The target is the biotin carboxyl carrier protein subunit of acetyl-CoA carboxylase from Bacteroidota, or possibly one domain of it. The site consists of β-strands and adjoining loops, where hydrophobic side chains lie among charged ones, and the binder is a nanobody. All structures and binding effects described here, however plausible, are computed predictions and have not been measured.

Target sequence: MATLGIGAGAGAVVPELKAPMPGMVLNLLVEPGQEVAKGDPVIVLEAMKMENVIKAPGDARVKALNVATGTAVEKGHLLITFEAR

Starting nanobody: QVQLVESGGGLVQPGGSLRLSCAASGSISSIYIMGWYRQAPGKQRELVAHIHSRGRTNYADSVKGRFTISRDNAKNTVYLQMNSLKPEDTAVYYCNEKSYPDSSDYYYSPIVYNSWGQGTQVTVSS

Here is the predicted structure of the unmutated complex.
């Protein structure tokens, strides 16, 4: 049985952004359908009493926001799903 | 290193309108959010509205439907259109920005800069 999607994609996109640290989501800076470039601010996490801007890992379009304001996350928690622009 | 200059305050009767402006200058490339707070005498400063660098807006419940925040990126200016003003809206309105340093870490940056304007008085009185 063939695995779907192997070798089928045109242009690679980083498909997911995961939390780089534990914290609480303070702000969602993007919406589904919005285009981003690598390094663009997308989420603010509060960690250790500091606000941290979390940046897009690559050029993409936002497919889904997998968290809401007030969500507590651990490192590796899924934040955003992306698709090709 | 961001300087903020507010304008547009004044005296207006209930039901009236005002438009506040906040022009940003200086090191503006990493501004993540700009917005408006207000403080009435004897009260704590409260958020009114803010607009993110990516265009998303947020409003205090007390002003939803009456106030609109917008941005003119060419002029680095944020506006607050205030309609259907009430005596409860009387306050000093402050423009605020938060920004982060340009960083070699492309994954995240701490927000360490927080600048305020000097404020503009809005008075809603018959």
């Amino acid at each position: 049985m063939a695995t779907l999607g192997i070798g089928a994609g045109a242009g690679a996109v980083v498909p997911e952004l995961k939390a780089p640290m534990p914290g609480m989501v303070l702000n969602l800076l993007v919406e589904p359908g919005q285009e981003v470039a690598k390094g663009d601010p997308v989420i603010v996490l509060e960690a250790m009493k500091m606000e941290n801007v979390i940046k897009a890992p690559g050029d993409a379009r936002v497919k889904a926001l997998n968290v809401a304001t007030g969500t507590a996350v651990e490192k590796g928690h899924l934040l955003i799903t992306f698709e090709a622009r | 290193q961001v300087q903020l200059v507010e304008s547009g305050g004044g005296l207006v009767q209930p039901g009236g309108s005002l438009r506040l402006s906040c022009a940003a200058s200086g090191s503006i490339s990493s501004i993540y959010i700009m917005g408006w707070y207000r403080q009435a005498p004897g009260k704590q400063r409260e958020l009114v509205a803010h607009i993110h660098s990516r265009g998303r807006t947020n409003y205090a419940d007390s002003v939803k439907g009456r106030f609109t925040i917008s941005r003119d990126n060419a002029k680095n200016t944020v506006y607050l259109q205030m309609n259907s003003l009430k005596p409860e809206d009387t306050a000093v309105y402050y423009c605020n920005e938060k920004s982060y340093p340009d960083s070699s870490d492309y994954y995240y940056s701490p927000i360490v800069y927080n600048s305020w304007g000097q404020g503009t008085q809005v008075t809603v009185s018959s």

Numbering runs sequentially along each chain and follows no antibody scheme. In the starting model, the nanobody's CDR3 pairs backbone to backbone with the target strand from Glu51 to Lys55. CDR1 rests on the target's Leu29, Val44 and Val53, and CDR2 reaches the loop around its Asp40. Each mutant is made from and compared with the incumbent, the best design so far.

## Mutant 1: S109Y

Ser109 in CDR3 pairs its backbone with that of target Val53 and hydrogen-bonds to target Lys55. Tyrosine here is strongly disfavored by the calculation. No reliable binding geometry emerges, perhaps because a large ring cannot fit where the two chains run so close together.

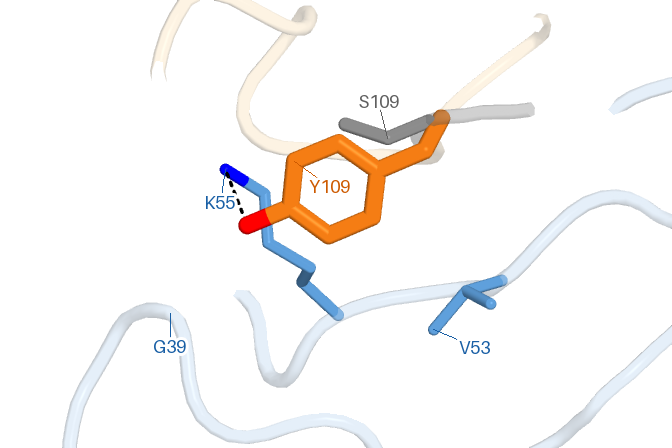
S109Y is shown near target Gly39, Val53 and Lys55, with the old side chain in gray, the new one in orange and the target's residues in blue. Only one of the repeated predictions is pictured each time, with dashes for its possible hydrogen bonds; some don't hold up in repeat predictions, and the text doesn't count them.

## Mutant 2: S109P

Proline replaces the same serine, the partner of target Val53 and Lys55. The calculation strongly disfavors this mutation and cannot place the nanobody with confidence. Proline lacks an amide hydrogen and restricts the backbone, so it probably disrupts strand pairing in addition to removing the hydroxyl.

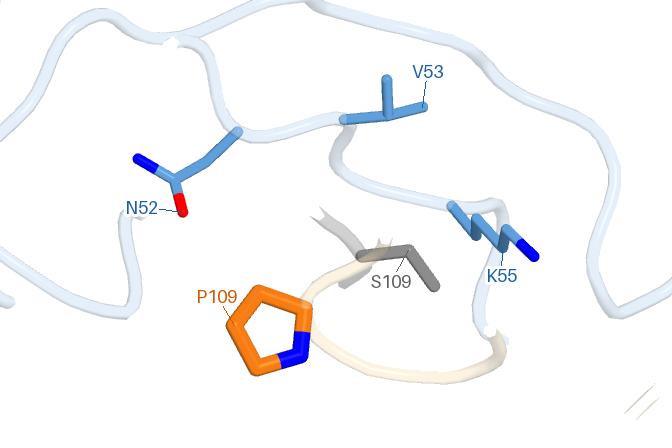
S109P is shown beside target Asn52, Val53 and Lys55.

## Mutant 3: R54S

Arg54 in CDR2 lies against target Leu29 and Asp40, forms a salt bridge with the latter, and hydrogen-bonds to target Gln34 and the Glu35 backbone. Shortening it to serine is disfavored by the calculation. The resulting pose is uncertain, but serine presumably lacks both the charge and the reach to engage this acidic loop.

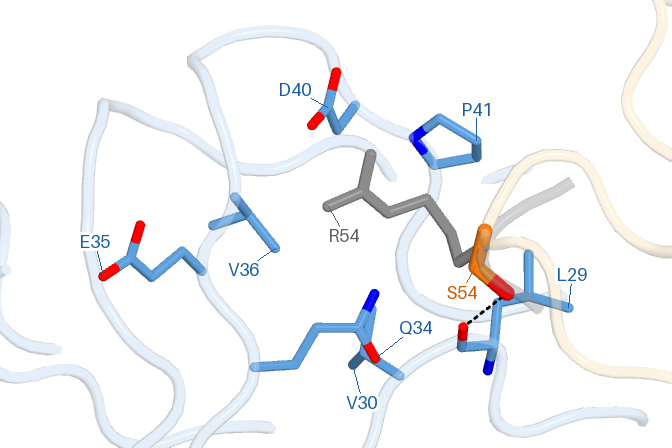
R54S is shown with target Leu29, Gln34, Glu35 and Asp40.

## Mutant 4: Y108E

Tyr108 in CDR3 covers a hydrophobic patch formed by target Pro20, Met21 and Ile54. The glutamate mutant is strongly disfavored, and its contacts cannot be assigned. A likely cause is the exchange of a broad ring for a carboxylate that is costly to bury against nonpolar groups.

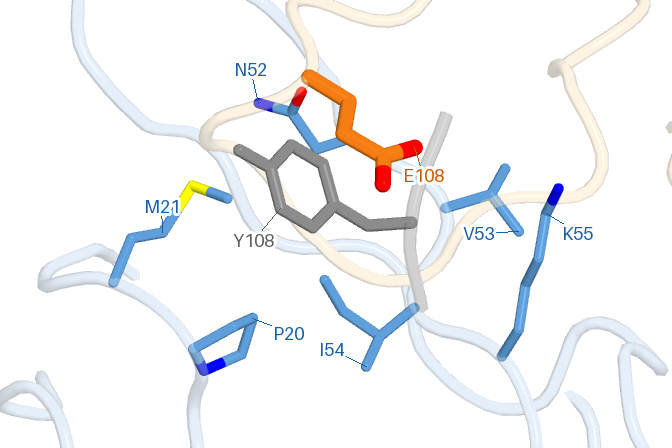
Y108E, laid onto the incumbent's pose, is shown with target Pro20, Met21 and Ile54.

## Mutant 5: Y100L

Tyr100 in CDR3, which rests on target Val53, becomes leucine. The calculation disfavors the change and yields no dependable complex. Leucine is hydrophobic but smaller and not flat, which suggests that nonpolar character alone is insufficient here.

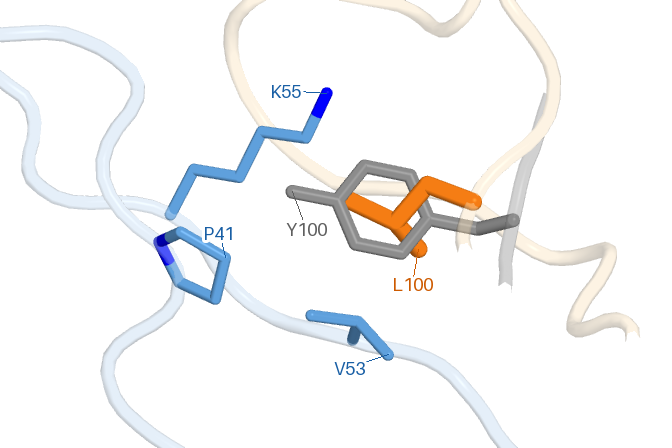
Y100L is shown near target Pro41, Val53 and Lys55.

## Mutant 6: Y32F

Tyr32 in CDR1 contacts target Leu29, Val44 and Val53, and phenylalanine removes only its hydroxyl. This mutation is disfavored by the calculation, leaving the binding mode unresolved. The starting contacts do not explain the result, since they include no hydrogen bond from that hydroxyl to the target.

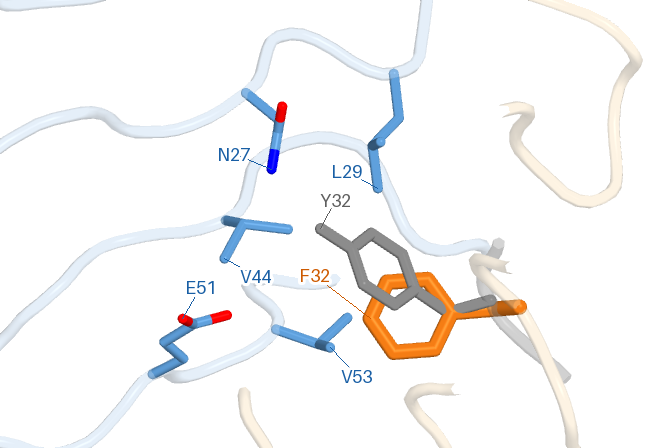
Y32F is shown with target Leu29, Val44 and Val53.

## Mutant 7: K98N

Lys98 in CDR3 forms a salt bridge with target Glu51. With asparagine in its place, the design is disfavored and has no well-defined pose. A short, neutral amide probably cannot replace the attraction between opposite charges.

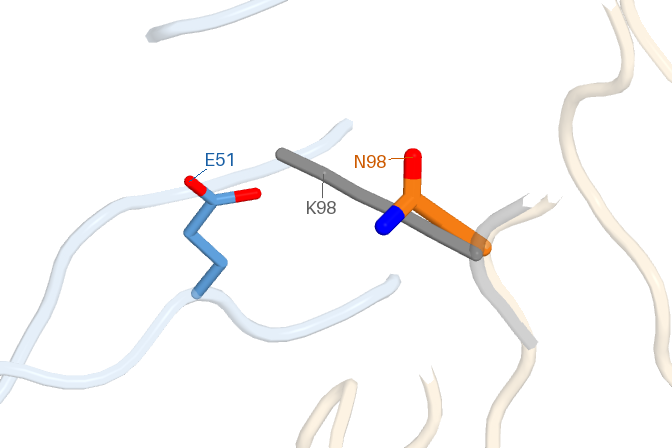
K98N is shown with target Glu51.

## Mutant 8: I33Y

Ile33 in CDR1 has no consistent contact with the target in the starting design. The calculation disfavors tyrosine at this position and leaves the nanobody's placement in doubt. No lost contact at this residue accounts for the result, although the larger ring might disturb neighboring binder loops.

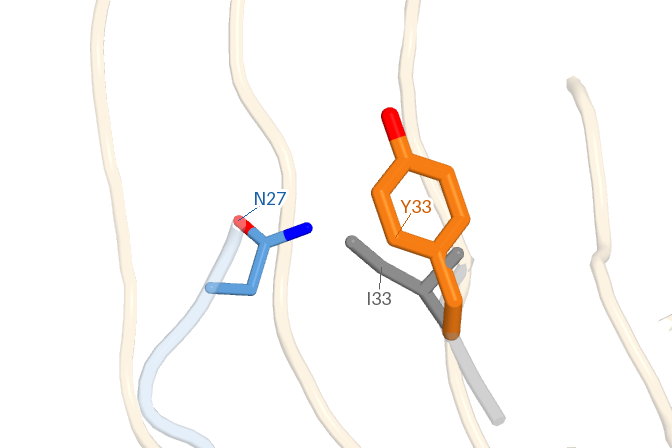
I33Y is shown with target Asn27.

## Mutant 9: K98A

Alanine cuts binder Lys98, the salt-bridge partner of target Glu51, back to a methyl side chain. The mutant is disfavored by the calculation, with no trustworthy geometry to inspect. Because alanine and asparagine both fare worse than lysine, the missing positive charge is the simplest shared explanation.

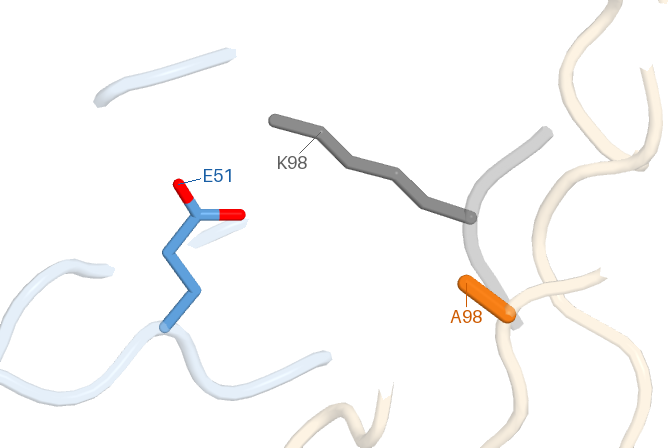
K98A is shown alongside target Glu51.

## Mutant 10: I111F

Ile111 in CDR3 sits against target Val44, Glu51 and Val53, and its backbone hydrogen-bonds to that of Glu51. Phenylalanine is disfavored here, and the model settles on no clear arrangement. The rigid ring may fit poorly in a space suited to isoleucine, whose β-branching also supports an extended backbone.

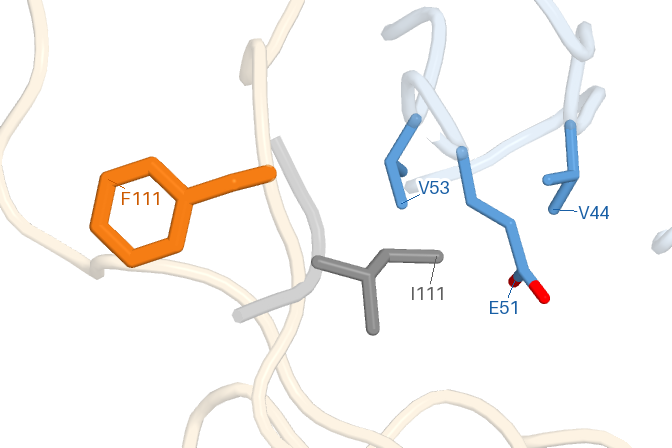
I111F is shown with target Val44, Glu51 and Val53.

## Mutant 11: R54Y

Tyrosine replaces binder Arg54, which touches target Leu29, Gln34 and Glu35 and pairs with the charge of Asp40. The calculation disfavors the mutation and gives no secure set of contacts. Since neither a small nor a large neutral residue substitutes for arginine, charge probably matters more than bulk.

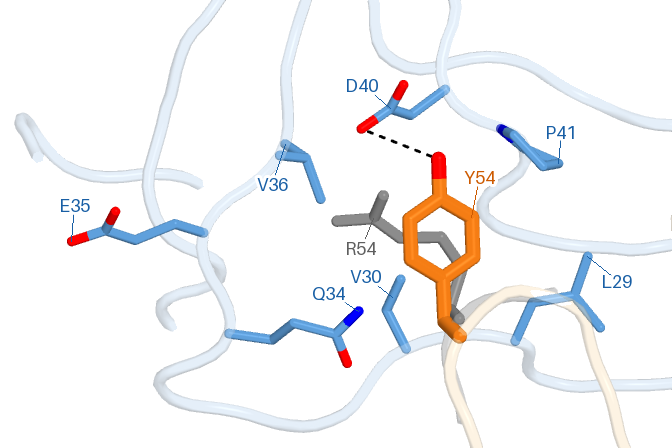
R54Y is shown near target Leu29, Gln34, Glu35 and Asp40.

## Mutant 12: Y108N

Binder Tyr108, lying over target Pro20, Met21 and Ile54, is changed to asparagine. This mutant is strongly disfavored and cannot be positioned reliably. Asparagine is neutral, so the earlier glutamate result is unlikely to reflect charge alone. Both mutations remove the ring that covers the hydrophobic patch.

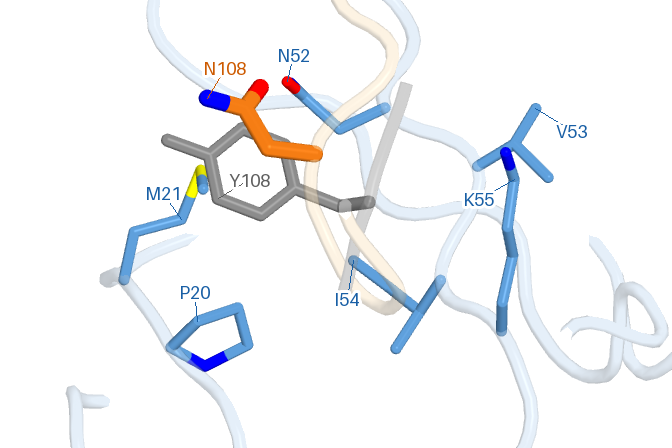
Y108N is shown with target Pro20, Met21 and Ile54.

## Mutant 13: S109L

Leucine takes the place of binder Ser109, which hydrogen-bonds to target Val53 and Lys55. The calculation strongly disfavors it, and the starting design remains the incumbent. No convincing pose is found. Tyrosine, proline and leucine differ widely, so the position appears to need serine's combination of small size and hydrogen bonding.

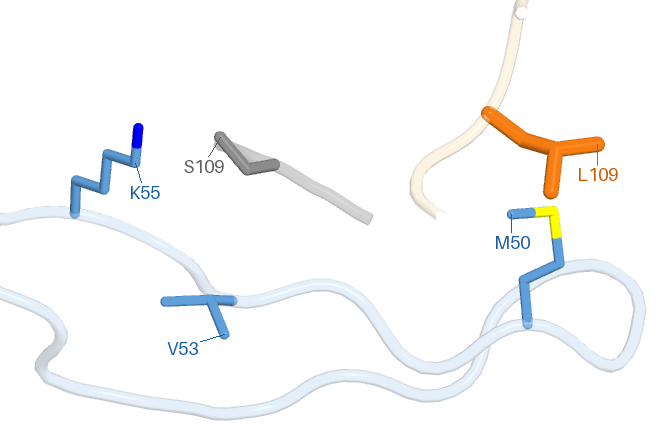
S109L, superimposed on the incumbent's pose, is shown with target Met50, Val53 and Lys55.

## Mutant 14: Y100W

Binder Tyr100, in contact with target Val53, becomes tryptophan. The mutation is strongly favored by the calculation, and this mutant becomes the incumbent.

Trp100 keeps the Val53 contact and also reaches target Pro41, and the nanobody shifts on the site. Binder Ile33 and His52 now meet Pro41 as well, while binder His50 takes over from His52 on target Leu29. Binder Tyr32 loses its contacts with Leu29 and Val44. The broad indole plausibly bridges the valine and the proline ring, which would fit the order of tryptophan above tyrosine above leucine. Some of the gain may also come from the rearranged contacts around it.

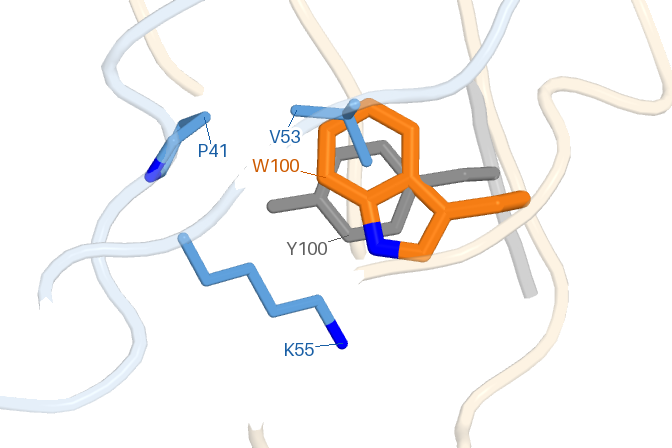
Y100W is shown with target Pro41, Val53 and Lys55.

## Mutant 15: I111P

In the incumbent carrying Y100W, binder Ile111 touches target Val44, Glu51, Asn52 and Val53 and retains its backbone pairing with Glu51. Proline is strongly disfavored by the calculation, and the complex is left ill-defined. Like phenylalanine, it gives up isoleucine's shape, but it also removes the amide hydrogen, which probably undermines strand pairing.

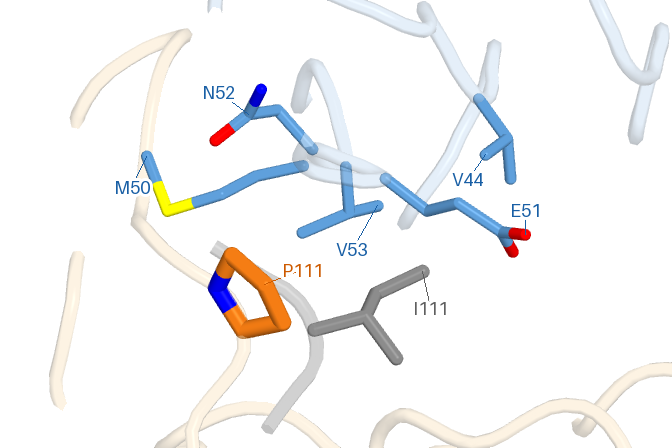
I111P is shown beside target Val44, Glu51, Asn52 and Val53.

## Mutant 16: N58G

Asn58 in the incumbent's CDR2 leans on target Leu29 and hydrogen-bonds to its backbone and to target Gln34. The calculation favors glycine, so N58G joins Y100W in the incumbent.

Gly58 makes no persistent contact with the target, but Leu47 of the nanobody framework now rests against target Asn27. Removing the side chain may let the framework settle closer. The asparagine's hydrogen bonds may also have contributed little, since polar groups must give up water to form them.

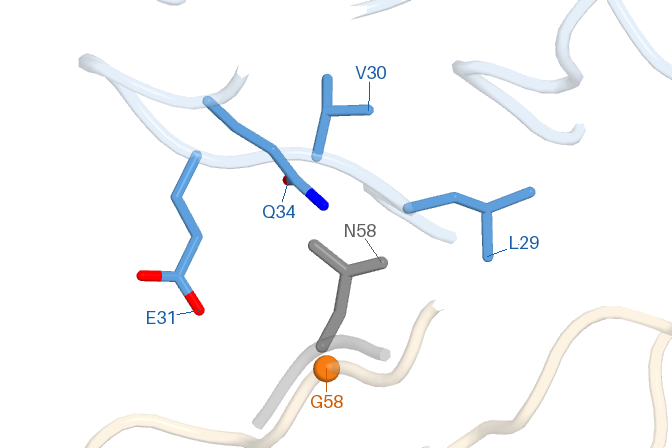
N58G is shown with target Leu29, Val30, Glu31 and Gln34.

## Mutant 17: H52N

His52 in CDR2 lies against target Pro41. Its replacement by asparagine is favored by the calculation and is carried forward with Y100W and N58G. Asn52 only grazes Pro41, so added contact does not explain the gain. The smaller side chain may relieve crowding where binder Ile33 and Trp100 meet the same proline.

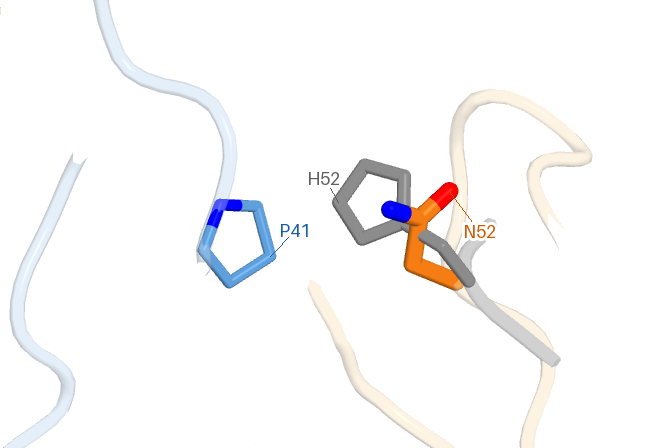
H52N is shown with target Pro41.

## Mutant 18: I33L

Binder Ile33, which now rests on target Pro41, is exchanged for its isomer leucine. The calculation strongly disfavors this mutant, and the incumbent stands. Leu33 contacts target Leu29 instead, the nanobody moves, and the salt bridge between binder Arg56 and target Asp40 is lost. Together with the tyrosine result in the starting design, this suggests that isoleucine's particular shape helps position the surrounding loops.

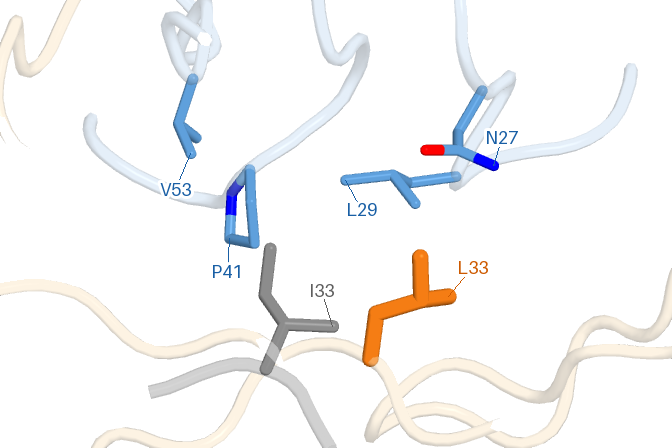
I33L is shown with target Asn27, Leu29, Pro41 and Val53.

## The resulting design and the target's preferences

The best design combines H52N, N58G and Y100W, and the calculation strongly favors it over the starting nanobody.

Final nanobody: QVQLVESGGGLVQPGGSLRLSCAASGSISSIYIMGWYRQAPGKQRELVAHINSRGRTGYADSVKGRFTISRDNAKNTVYLQMNSLKPEDTAVYYCNEKSWPDSSDYYYSPIVYNSWGQGTQVTVSS

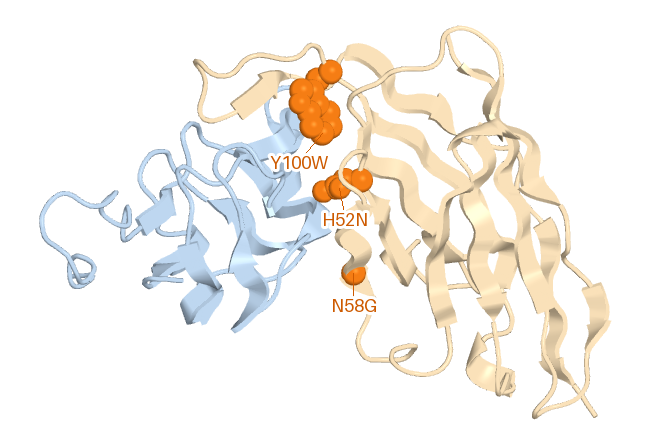
The whole final complex is shown with the target in pale blue, the binder in pale orange and the side chains that differ from the start as orange spheres.

The final interface is predicted with confidence and centers on CDR3, where binder Tyr107, Ser109 and Ile111 pair with the backbones of target Lys55, Val53 and Glu51, respectively. Binder His50 covers target Leu29, and framework residues Tyr37 and Leu47 meet target Asn27. Basic binder residues complement the target's acidic ones: Arg54 and Arg56 pair with Asp40, Lys98 with Glu51, and Lys64 with Glu31, although binder Asp61 also places a negative charge near Glu31.

Among the binder side chains tested, the predictions favor a small serine at 109 and a branched isoleucine at 111 along the paired strand. They favor broad aromatic rings over the hydrophobic patches, with Tyr108 on target Pro20, Met21 and Ile54 and Trp100 across target Pro41 and Val53. They also favor positive charges at 54 and 98, isoleucine at 33, asparagine at 52, glycine at 58 and, at least in the starting pose, tyrosine at 32. By the same predictions, a binder should avoid proline or added bulk at 109 and 111, small polar or acidic residues at 108, neutral residues at 54 and 98, and even a modest change of shape at 33.